Substitutions in a minibinder against TrmO

The target is the bacterial tRNA (N6-threonylcarbamoyladenosine(37)-N6)-methyltransferase TrmO.

Target sequence: MDKELCIIGYVESSLTSKDEAPKMEDENAPQAMVRIDPVYRAAMQNLAPGDDVILLTWLHEANRSYLQVHPRGDVHREKRGVFSTRSPDRPNPIGIHRVTLLAVDNGEEPSILVDGIEALNGTPVLDIKPVARTYRSDEEL

Starting binder, a 76-residue miniprotein: QKPKFALKSEEDAKRAFKAAFKKFEKSGSVERFIRLFKFLLEFYSGQEDELLEQFKKYVAKFGPEIREALLEALNQ

Backbone model:
């Protein structure tokens, strides 16, 4: 069984270092292009400007040895298991970014333009998933 | 039969504008919206008149103070 992840593309951003990166999911994050490897061009069918999607990234600068972390890096807080946190420092440092597509170019060099993402320039992209409307729990009550 | 590259259509420009404007309605950030709008004007080359028409149409919802702030930021 094949267990290897395929990188489908890379982030192109003005953010070049950790010091420039906003906090994750910060609405002030800069717009960015995501370059998609042309072998995945067919998978981009039906993406359109205005779509909300989840980008899954590989946070390749994370420390993969941590199984517990202090919340938000605050050593005054009790350590928690990383799976109960959103810390990037975890065995598989997968970033989760909810973004809005502002453009889709499915031509010779496939790419998407996203409205804002905290990922640094060169961050590998693993997957794109639509934001699902799965259930209306408030109306059940 | 799919084209080899995506054309920068008027309809796509309108969708992009609407998405950026919806984010502005939630955030209230004039600076972020104008930055995105200026980027859309550059990216959707050839659709500037439509984007400006969308801007005028949607900005009309606001009172004069917000409209003037948006116009001033756009003209910088």
């Amino acid at each position: 069984m094949d267990k290897e992840l395929c990188i489908i593309g890379y982030v192109e951003s003005s953010l070049t270092s950790k010091d420039e990166a906003p906090k994750m999911e910060d609405e002030n994050a800069p717009q960015a292009m995501v370059r998609i490897d042309p072998v995945y061009r067919a998978a981009m069918q039906n993406l359109a400007p205005g779509d909300d999607v989840i980008l899954l990234t590989w946070l390749h600068e994370a420390n993969r040895s941590y199984l517990q972390v202090h919340p938000r890096g605050d050593v005054h807080r009790e350590k928690r298991g990383v799976f109960s946190t959103r810390s990037p420092d975890r065995p598989n440092p997968i970033g989760i970014h909810r973004v809005t597509l502002l453009a889709v170019d499915n031509g010779e060099e496939p790419s998407i333009l996203v409205d804002g993402i905290e990922a640094l320039n060169g961050t590998p992209v693993l997957d794109i998933k639509p934001v699902a409307r799965t259930y209306r729990s408030d109306e059940e009550l | 039969q799919k084209p080899k590259f995506a054309l920068k259509s008027e309809e796509d420009a309108k969708r992009a504008f609407k998405a950026a404007f919806k984010k502005f309605e939630k955030s209230g950030s004039v600076e972020r919206f104008i930055r995105l709008f200026k980027f859309l004007l550059e990216f959707y080359s050839g659709q500037e008149d439509e984007l400006l028409e969308q801007f005028k149409k949607y900005v009309a919802k606001f009172g004069p103070e917000i409209r003037e702030a948006l116009l001033e930021a756009l003209n910088q």

All structures and binding effects described here come from prediction rather than measurement.

The first variant is A20I, in the binder's first helix, where Ala20 has no consistent contact with the target. It is predicted to leave the binder much better able to bind. Ile20 packs against target Leu102, so the likely explanation is that the larger hydrophobic side chain reaches a nonpolar surface that alanine cannot. This becomes the parent sequence, the best design so far and the one to beat.

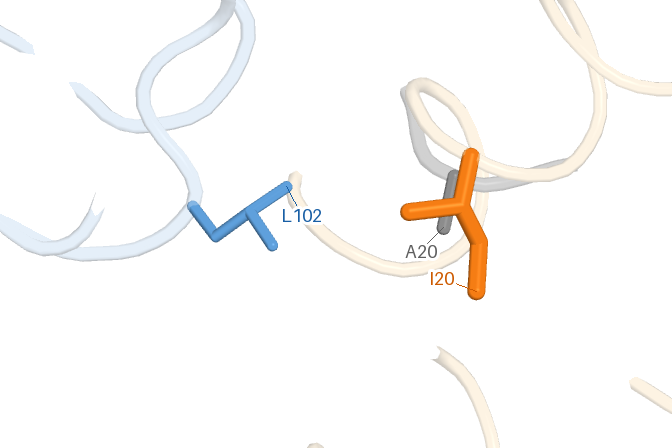
A20I beside target Leu102, with the old side chain in gray, the new one in orange and target residues in blue. Here and below, any dashes link polar atoms that lie close in one sampled model; a bond that most other predictions lack is treated as absent in the text.

P3Y replaces a proline in the binder's N-terminal loop that makes no stable contact. In the modelled complex this is an affinity-neutral change. Tyr3 finds no regular partner either, and binder Phe43 loses its packing against target Met33. The parent sequence keeps proline.

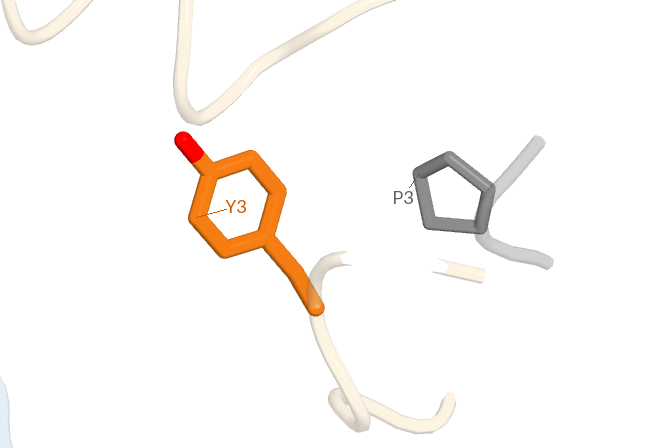
P3Y, with the old binder superimposed on the new pose and no target residue near enough to draw.

D12V/I20Y/F43V alters both helices. Asp12 rests against target Pro49, Ile20 against Leu102, and Phe43 against Met33, Ala103 and Leu113. The predicted outcome for target engagement is a large loss, and the variant has no reliable bound pose. Valine may be too short to cover the patch under Phe43, or tyrosine too large for position 20, but the three substitutions cannot be judged separately.

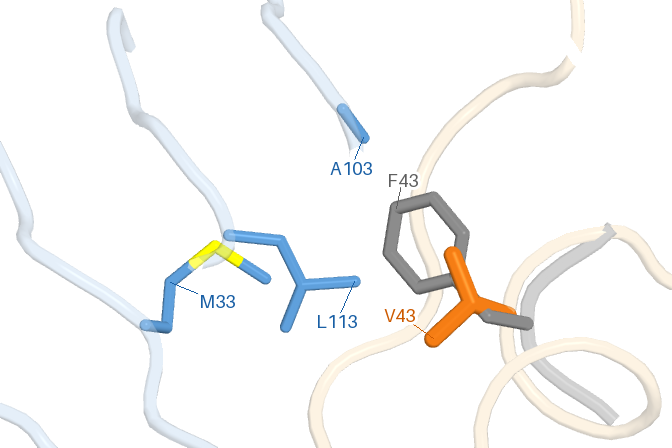
F43V with target Met33, Ala103 and Leu113, the variant overlaid on the earlier design's pose.

A19G removes a first-helix methyl group that only grazes target Gly50, Thr100 and Leu102. The binder bearing it is expected to engage the target more tightly than the parent sequence does. Gly19 still brushes Gly50 and Thr100, while the contacts around it shift. Binder Pro3 gains target Met33 and binder Phe39 gains target Leu102, as Ile20 and Phe43 lose those respective partners. Binder Lys26 also comes near the like-charged target Arg98. Glycine usually costs helix stability, so I suspect the benefit comes from letting the helix settle more comfortably against the target. A19G is carried forward.

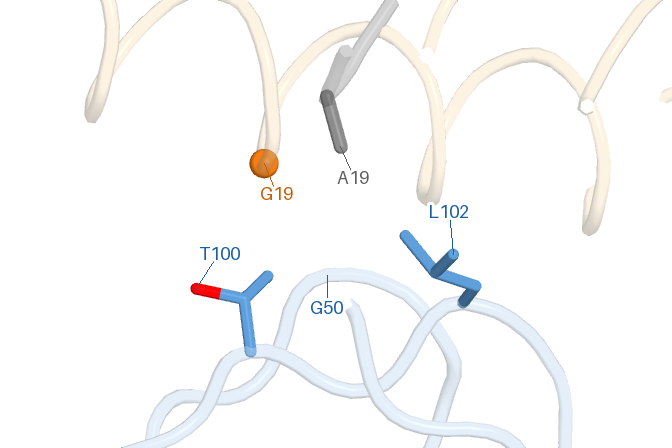
A19G with target Gly50, Thr100 and Leu102.

K23E reverses the charge of a first-helix lysine that hydrogen-bonds to target Thr100 and forms a salt bridge with target Asp115. With this substitution, the binder is predicted to bind far less strongly. No dependable pose emerges, but the chemistry suggests a reason: glutamate cannot donate the lysine's hydrogen bond, and it would repel Asp115. Lys23 stays.

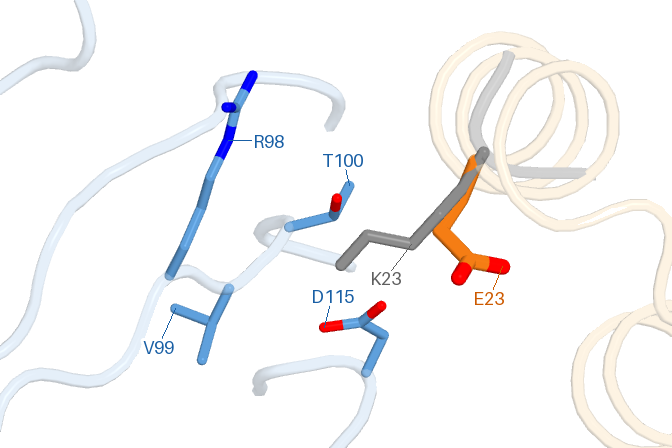
K23E overlaid on the earlier design's pose, with target Arg98, Val99, Thr100 and Asp115.

Y44F takes the hydroxyl off a loop tyrosine that hydrogen-bonds to the backbone of target Leu102. This variant is predicted to be less able to bind. Phe44 makes only glancing contact with Leu102, and binder Pro3 comes away from target Met33. Since the ring is unchanged, the hydroxyl's bond to the backbone is probably what makes tyrosine worth keeping.

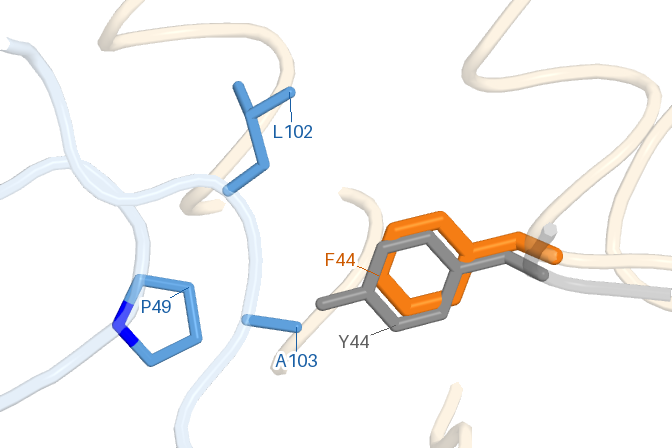
Y44F with target Pro49, Leu102 and Ala103.

Next is D12L/R35F/F39I. Asp12 lies against target Pro49, while in the second helix Arg35 hydrogen-bonds to target Gln31 and Phe39 packs against Gln31, Leu102 and Leu113. The combination is computed to be a strongly affinity-reducing change, and the binder cannot be placed with confidence. Losing the arginine's hydrogen bond or the broad face of Phe39 could each matter, as could the change at position 12. None is adopted.

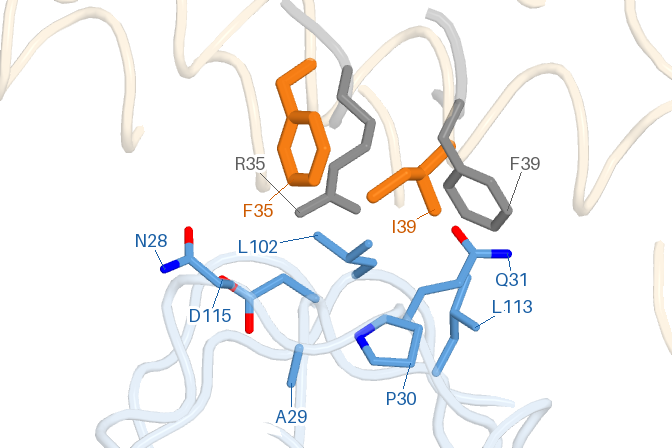
F39I and R35F with nearby target residues, including Gln31, Leu102, Leu113 and Asp115.

A6S sits in the N-terminal loop, where the backbone of Ala6 hydrogen-bonds to target Asp105. The predicted outcome is essentially no change. Ser6 only skims Asp105, which suggests that neither the original bond nor the added hydroxyl is decisive. The parent sequence is retained.

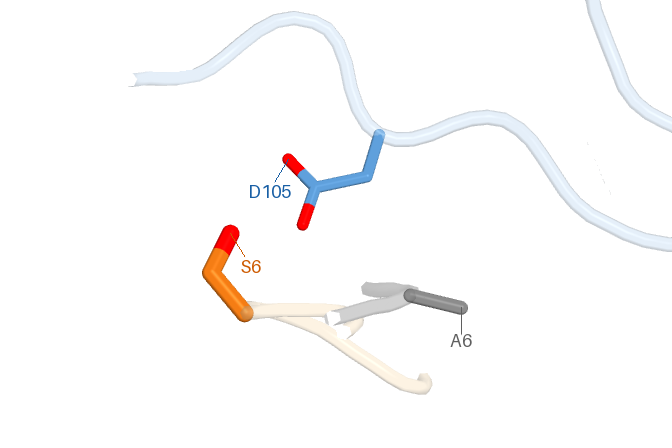
A6S and target Asp105, with the old binder superimposed on the new pose.

L40Y changes a second-helix leucine that packs against target Leu102. The binder bearing it is expected to engage the target much less tightly than the parent sequence, and it has no trustworthy pose. Leucine against leucine is a good hydrophobic match, and a longer, rigid ring with a polar tip probably does not fit the same space. Leu40 stays.

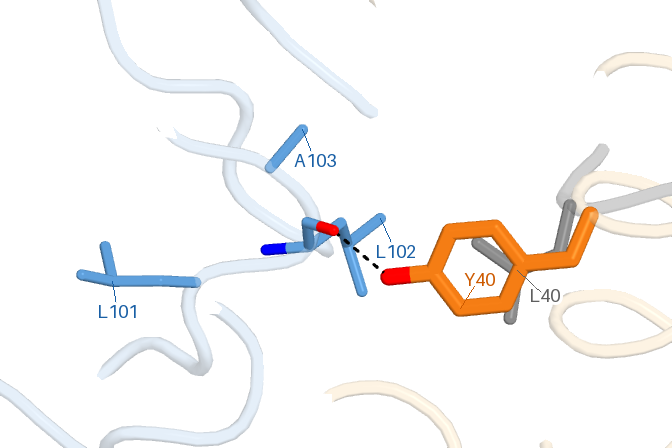
L40Y with target Leu101, Leu102 and Ala103.

P3Y/K26R/S29N combines substitutions in two loops and the first helix. Pro3 now packs against target Met33, Lys26 is near target Arg98, and Ser29 has no persistent contact. Edited this way, the binder is predicted to bind more strongly. Tyr3 hydrogen-bonds to the backbone of target Gln31 and packs against Met33 and Leu113, and binder Phe5 also gains Leu113. Arg26 forms a salt bridge with target Asp52, though it remains close to Arg98, and Asn29 lightly touches target Glu27.

Both the added packing and the salt bridge are plausible contributors. P3Y alone made no difference in the earlier background, so it may depend on Gly19 or its companions here, or it may contribute little. All three substitutions enter the parent sequence.

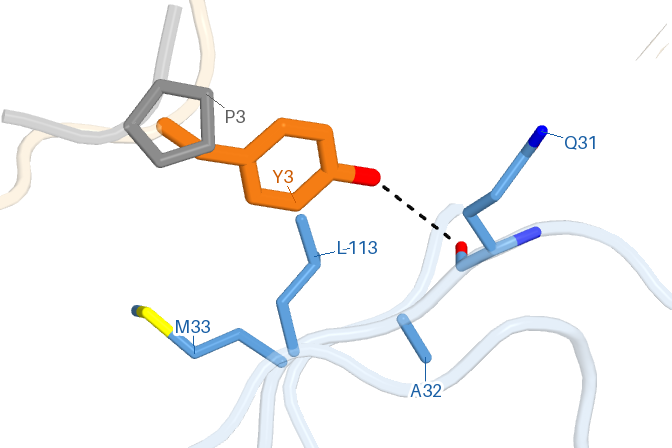
P3Y with target Gln31, Ala32, Met33 and Leu113.

A16L enlarges a first-helix alanine that packs against target Leu102. This is predicted to leave the binder much less able to bind. Leu16 touches both Pro49 and Leu102 on the target, and binder Leu36 gains Leu102 too. However, binder Tyr3 loses its packing on target Met33 and Leu113, and Phe5 loses Leu113. The extra bulk may shift the binder enough to loosen its N-terminal loop, so local gains come at a cost elsewhere. Ala16 stays.

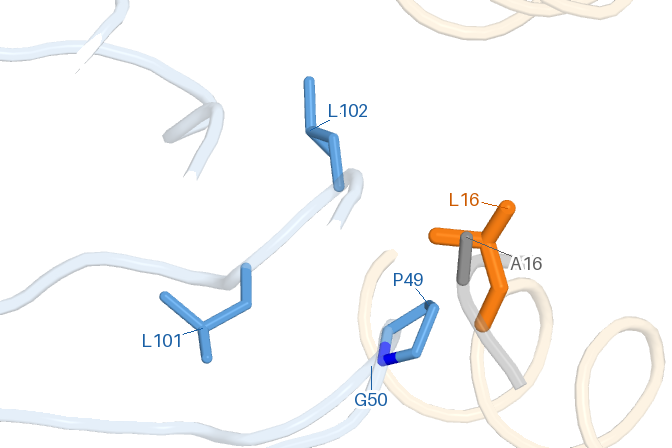
A16L with target Pro49, Gly50, Leu101 and Leu102.

In A6H/A16W/R35Q, the replaced residues are Ala6, whose backbone bonds to target Asp105, Ala16, which packs on Leu102, and Arg35, which now bonds to the backbone of Glu27. The model makes this a strongly affinity-reducing change. His6 has no lasting contact, Trp16 lies against target Pro49 and Gly50 instead of Leu102, and Gln35 hydrogen-bonds to target Gln31. Binder Arg15 gains a salt bridge with target Asp51, and binder Ile20 gains Thr100 and Leu102. Yet Tyr3 and Phe5 again lose target Leu113, and Phe5 loses Met33. The resemblance to A16L points toward bulk at position 16, although the other substitutions may share the blame. The variant is dropped.

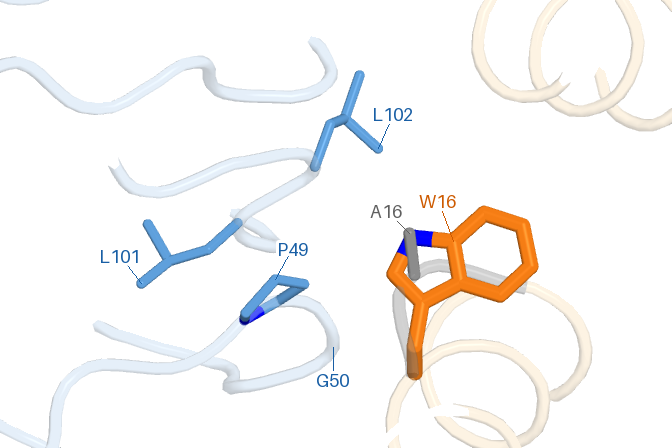
A16W with target Pro49, Gly50, Leu101 and Leu102.

L7N puts a polar side chain in the N-terminal loop, where Leu7 has no regular target contact. The computed outcome for engagement is about the same as before. Asn7 has no steady contact either, so this position appears to have little role at the interface. The parent sequence is unchanged.

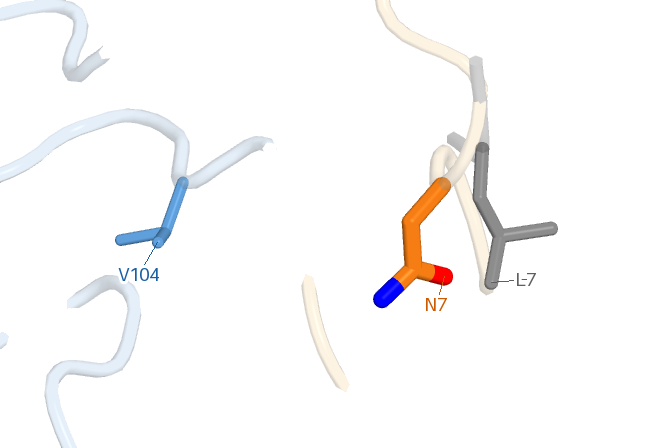
L7N with target Val104.

L36N replaces a second-helix leucine packed against target Gln31 and Asp115. The resulting binder is expected to engage the target about as tightly as the parent sequence. Asn36 hydrogen-bonds to Gln31, which may make up for the lost packing in these polar surroundings. With no clear gain, leucine stays.

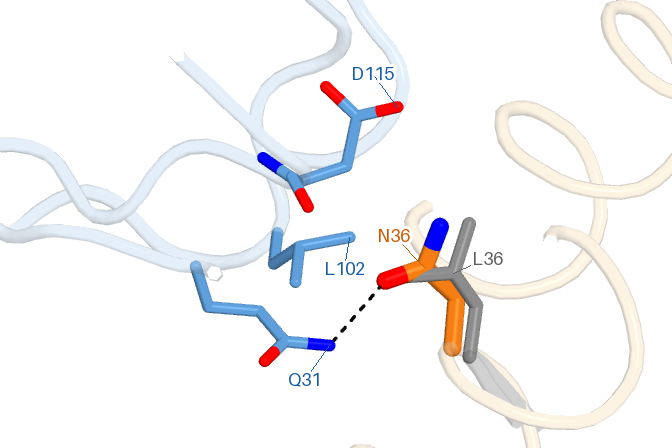
L36N with target Gln31, Leu102 and Asp115.

R15Q/G19F/N29Q changes Arg15, which packs against target Pro49, Gly19, which grazes Gly50 and Thr100, and Asn29, which brushes Glu27. With these substitutions the binder is predicted to bind far less strongly, and no convincing pose is found. Phe19 is my main suspect, since even alanine does less well there than glycine, but it is not tested alone. The set is discarded.

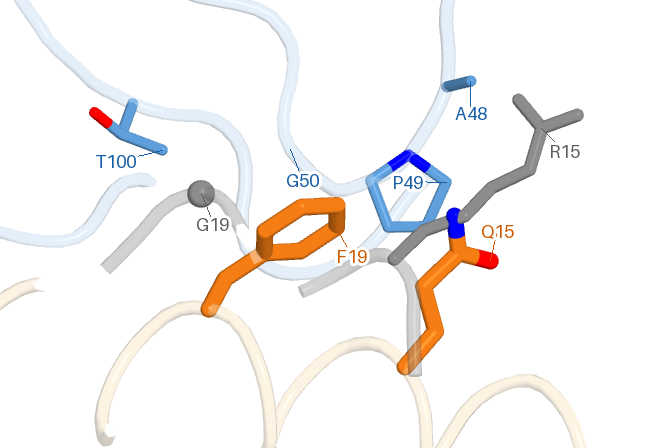
G19F and R15Q with target Ala48, Pro49, Gly50 and Thr100.

A16H places an imidazole ring where Ala16 meets target Leu102. This variant is predicted to be far less able to bind, and its placement on the target is uncertain. Leucine, tryptophan and histidine differ in chemistry, but all are bigger than alanine and all occur in variants that fare much worse. Limited space is the simplest common explanation, and alanine remains.

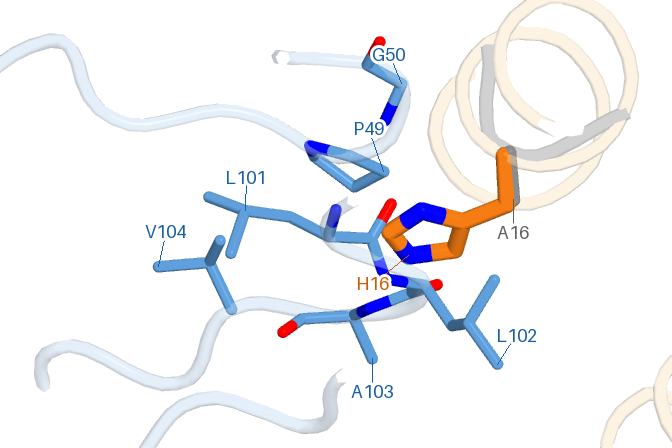
A16H overlaid on the earlier design's pose, with target residues including Pro49, Gly50 and Leu102.

K22R swaps a first-helix lysine that has no consistent target contact. In the modelled complex it is an affinity-neutral change. Arg22 hydrogen-bonds to the backbone of target Gly50 and forms a salt bridge with target Asp52, so the contacts alone do not explain the lack of gain. Asp52 already pairs with binder Arg26 in the parent sequence, and another positive partner may add little. Lys22 is kept.

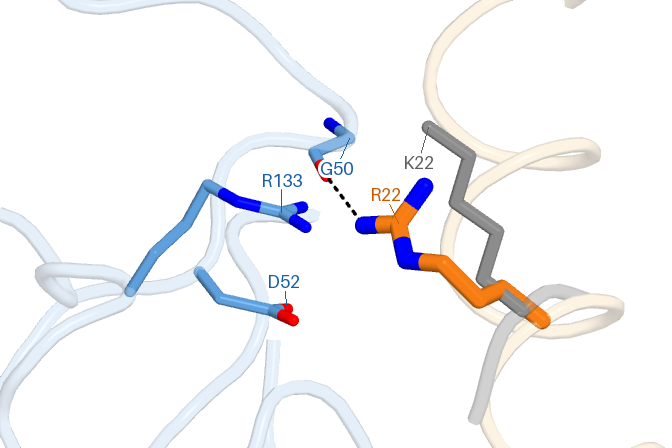
K22R with target Gly50, Asp52 and Arg133.

The best design overall carries P3Y/A19G/A20I/K26R/S29N. It is predicted to bind far better than the starting binder, with a confidently modelled interface.

Final sequence: QKYKFALKSEEDAKRAFKGIFKKFERSGNVERFIRLFKFLLEFYSGQEDELLEQFKKYVAKFGPEIREALLEALNQ

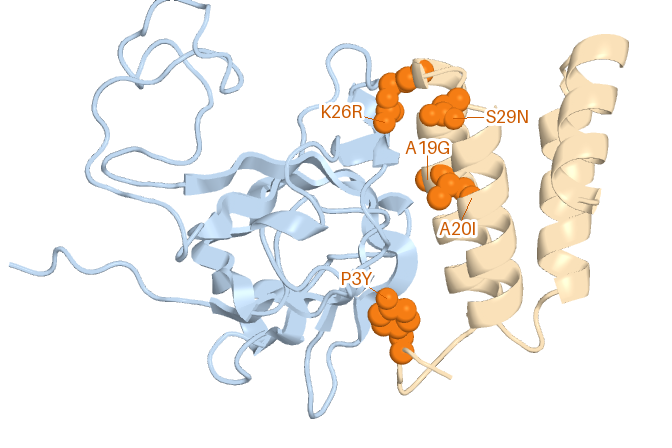
The whole final complex, with the target in pale blue, the binder in pale orange and side chains that differ from the start as orange spheres.

For this target, the predictions favor close hydrophobic packing around Leu102 and the neighboring Met33, Ala103 and Leu113. The binder supplies it through Ala16, Phe39, Leu40 and Phe43, with Tyr3 and Phe5 joining from the N-terminal loop. Position 16 does best small, position 19 as glycine and position 40 as leucine. Isoleucine is favored over alanine at position 20, although its contact with Leu102 does not persist in the final model.

Among the binder's polar contacts, the best supported are a positive side chain at position 23, facing target Thr100 and Asp115, and the Tyr44 hydroxyl, facing the Leu102 backbone. Binder Arg26 beside target Asp52 is part of a favorable combination, while binder positions 6, 7, 22 and 36 tolerate the single substitutions tried. The predictions argue against bulk at position 16 and probably 19, tyrosine at 40, negative charge at 23 and removing the hydroxyl at 44. Shrinking Phe39 or Phe43 also looks risky, though that evidence comes only from combined substitutions.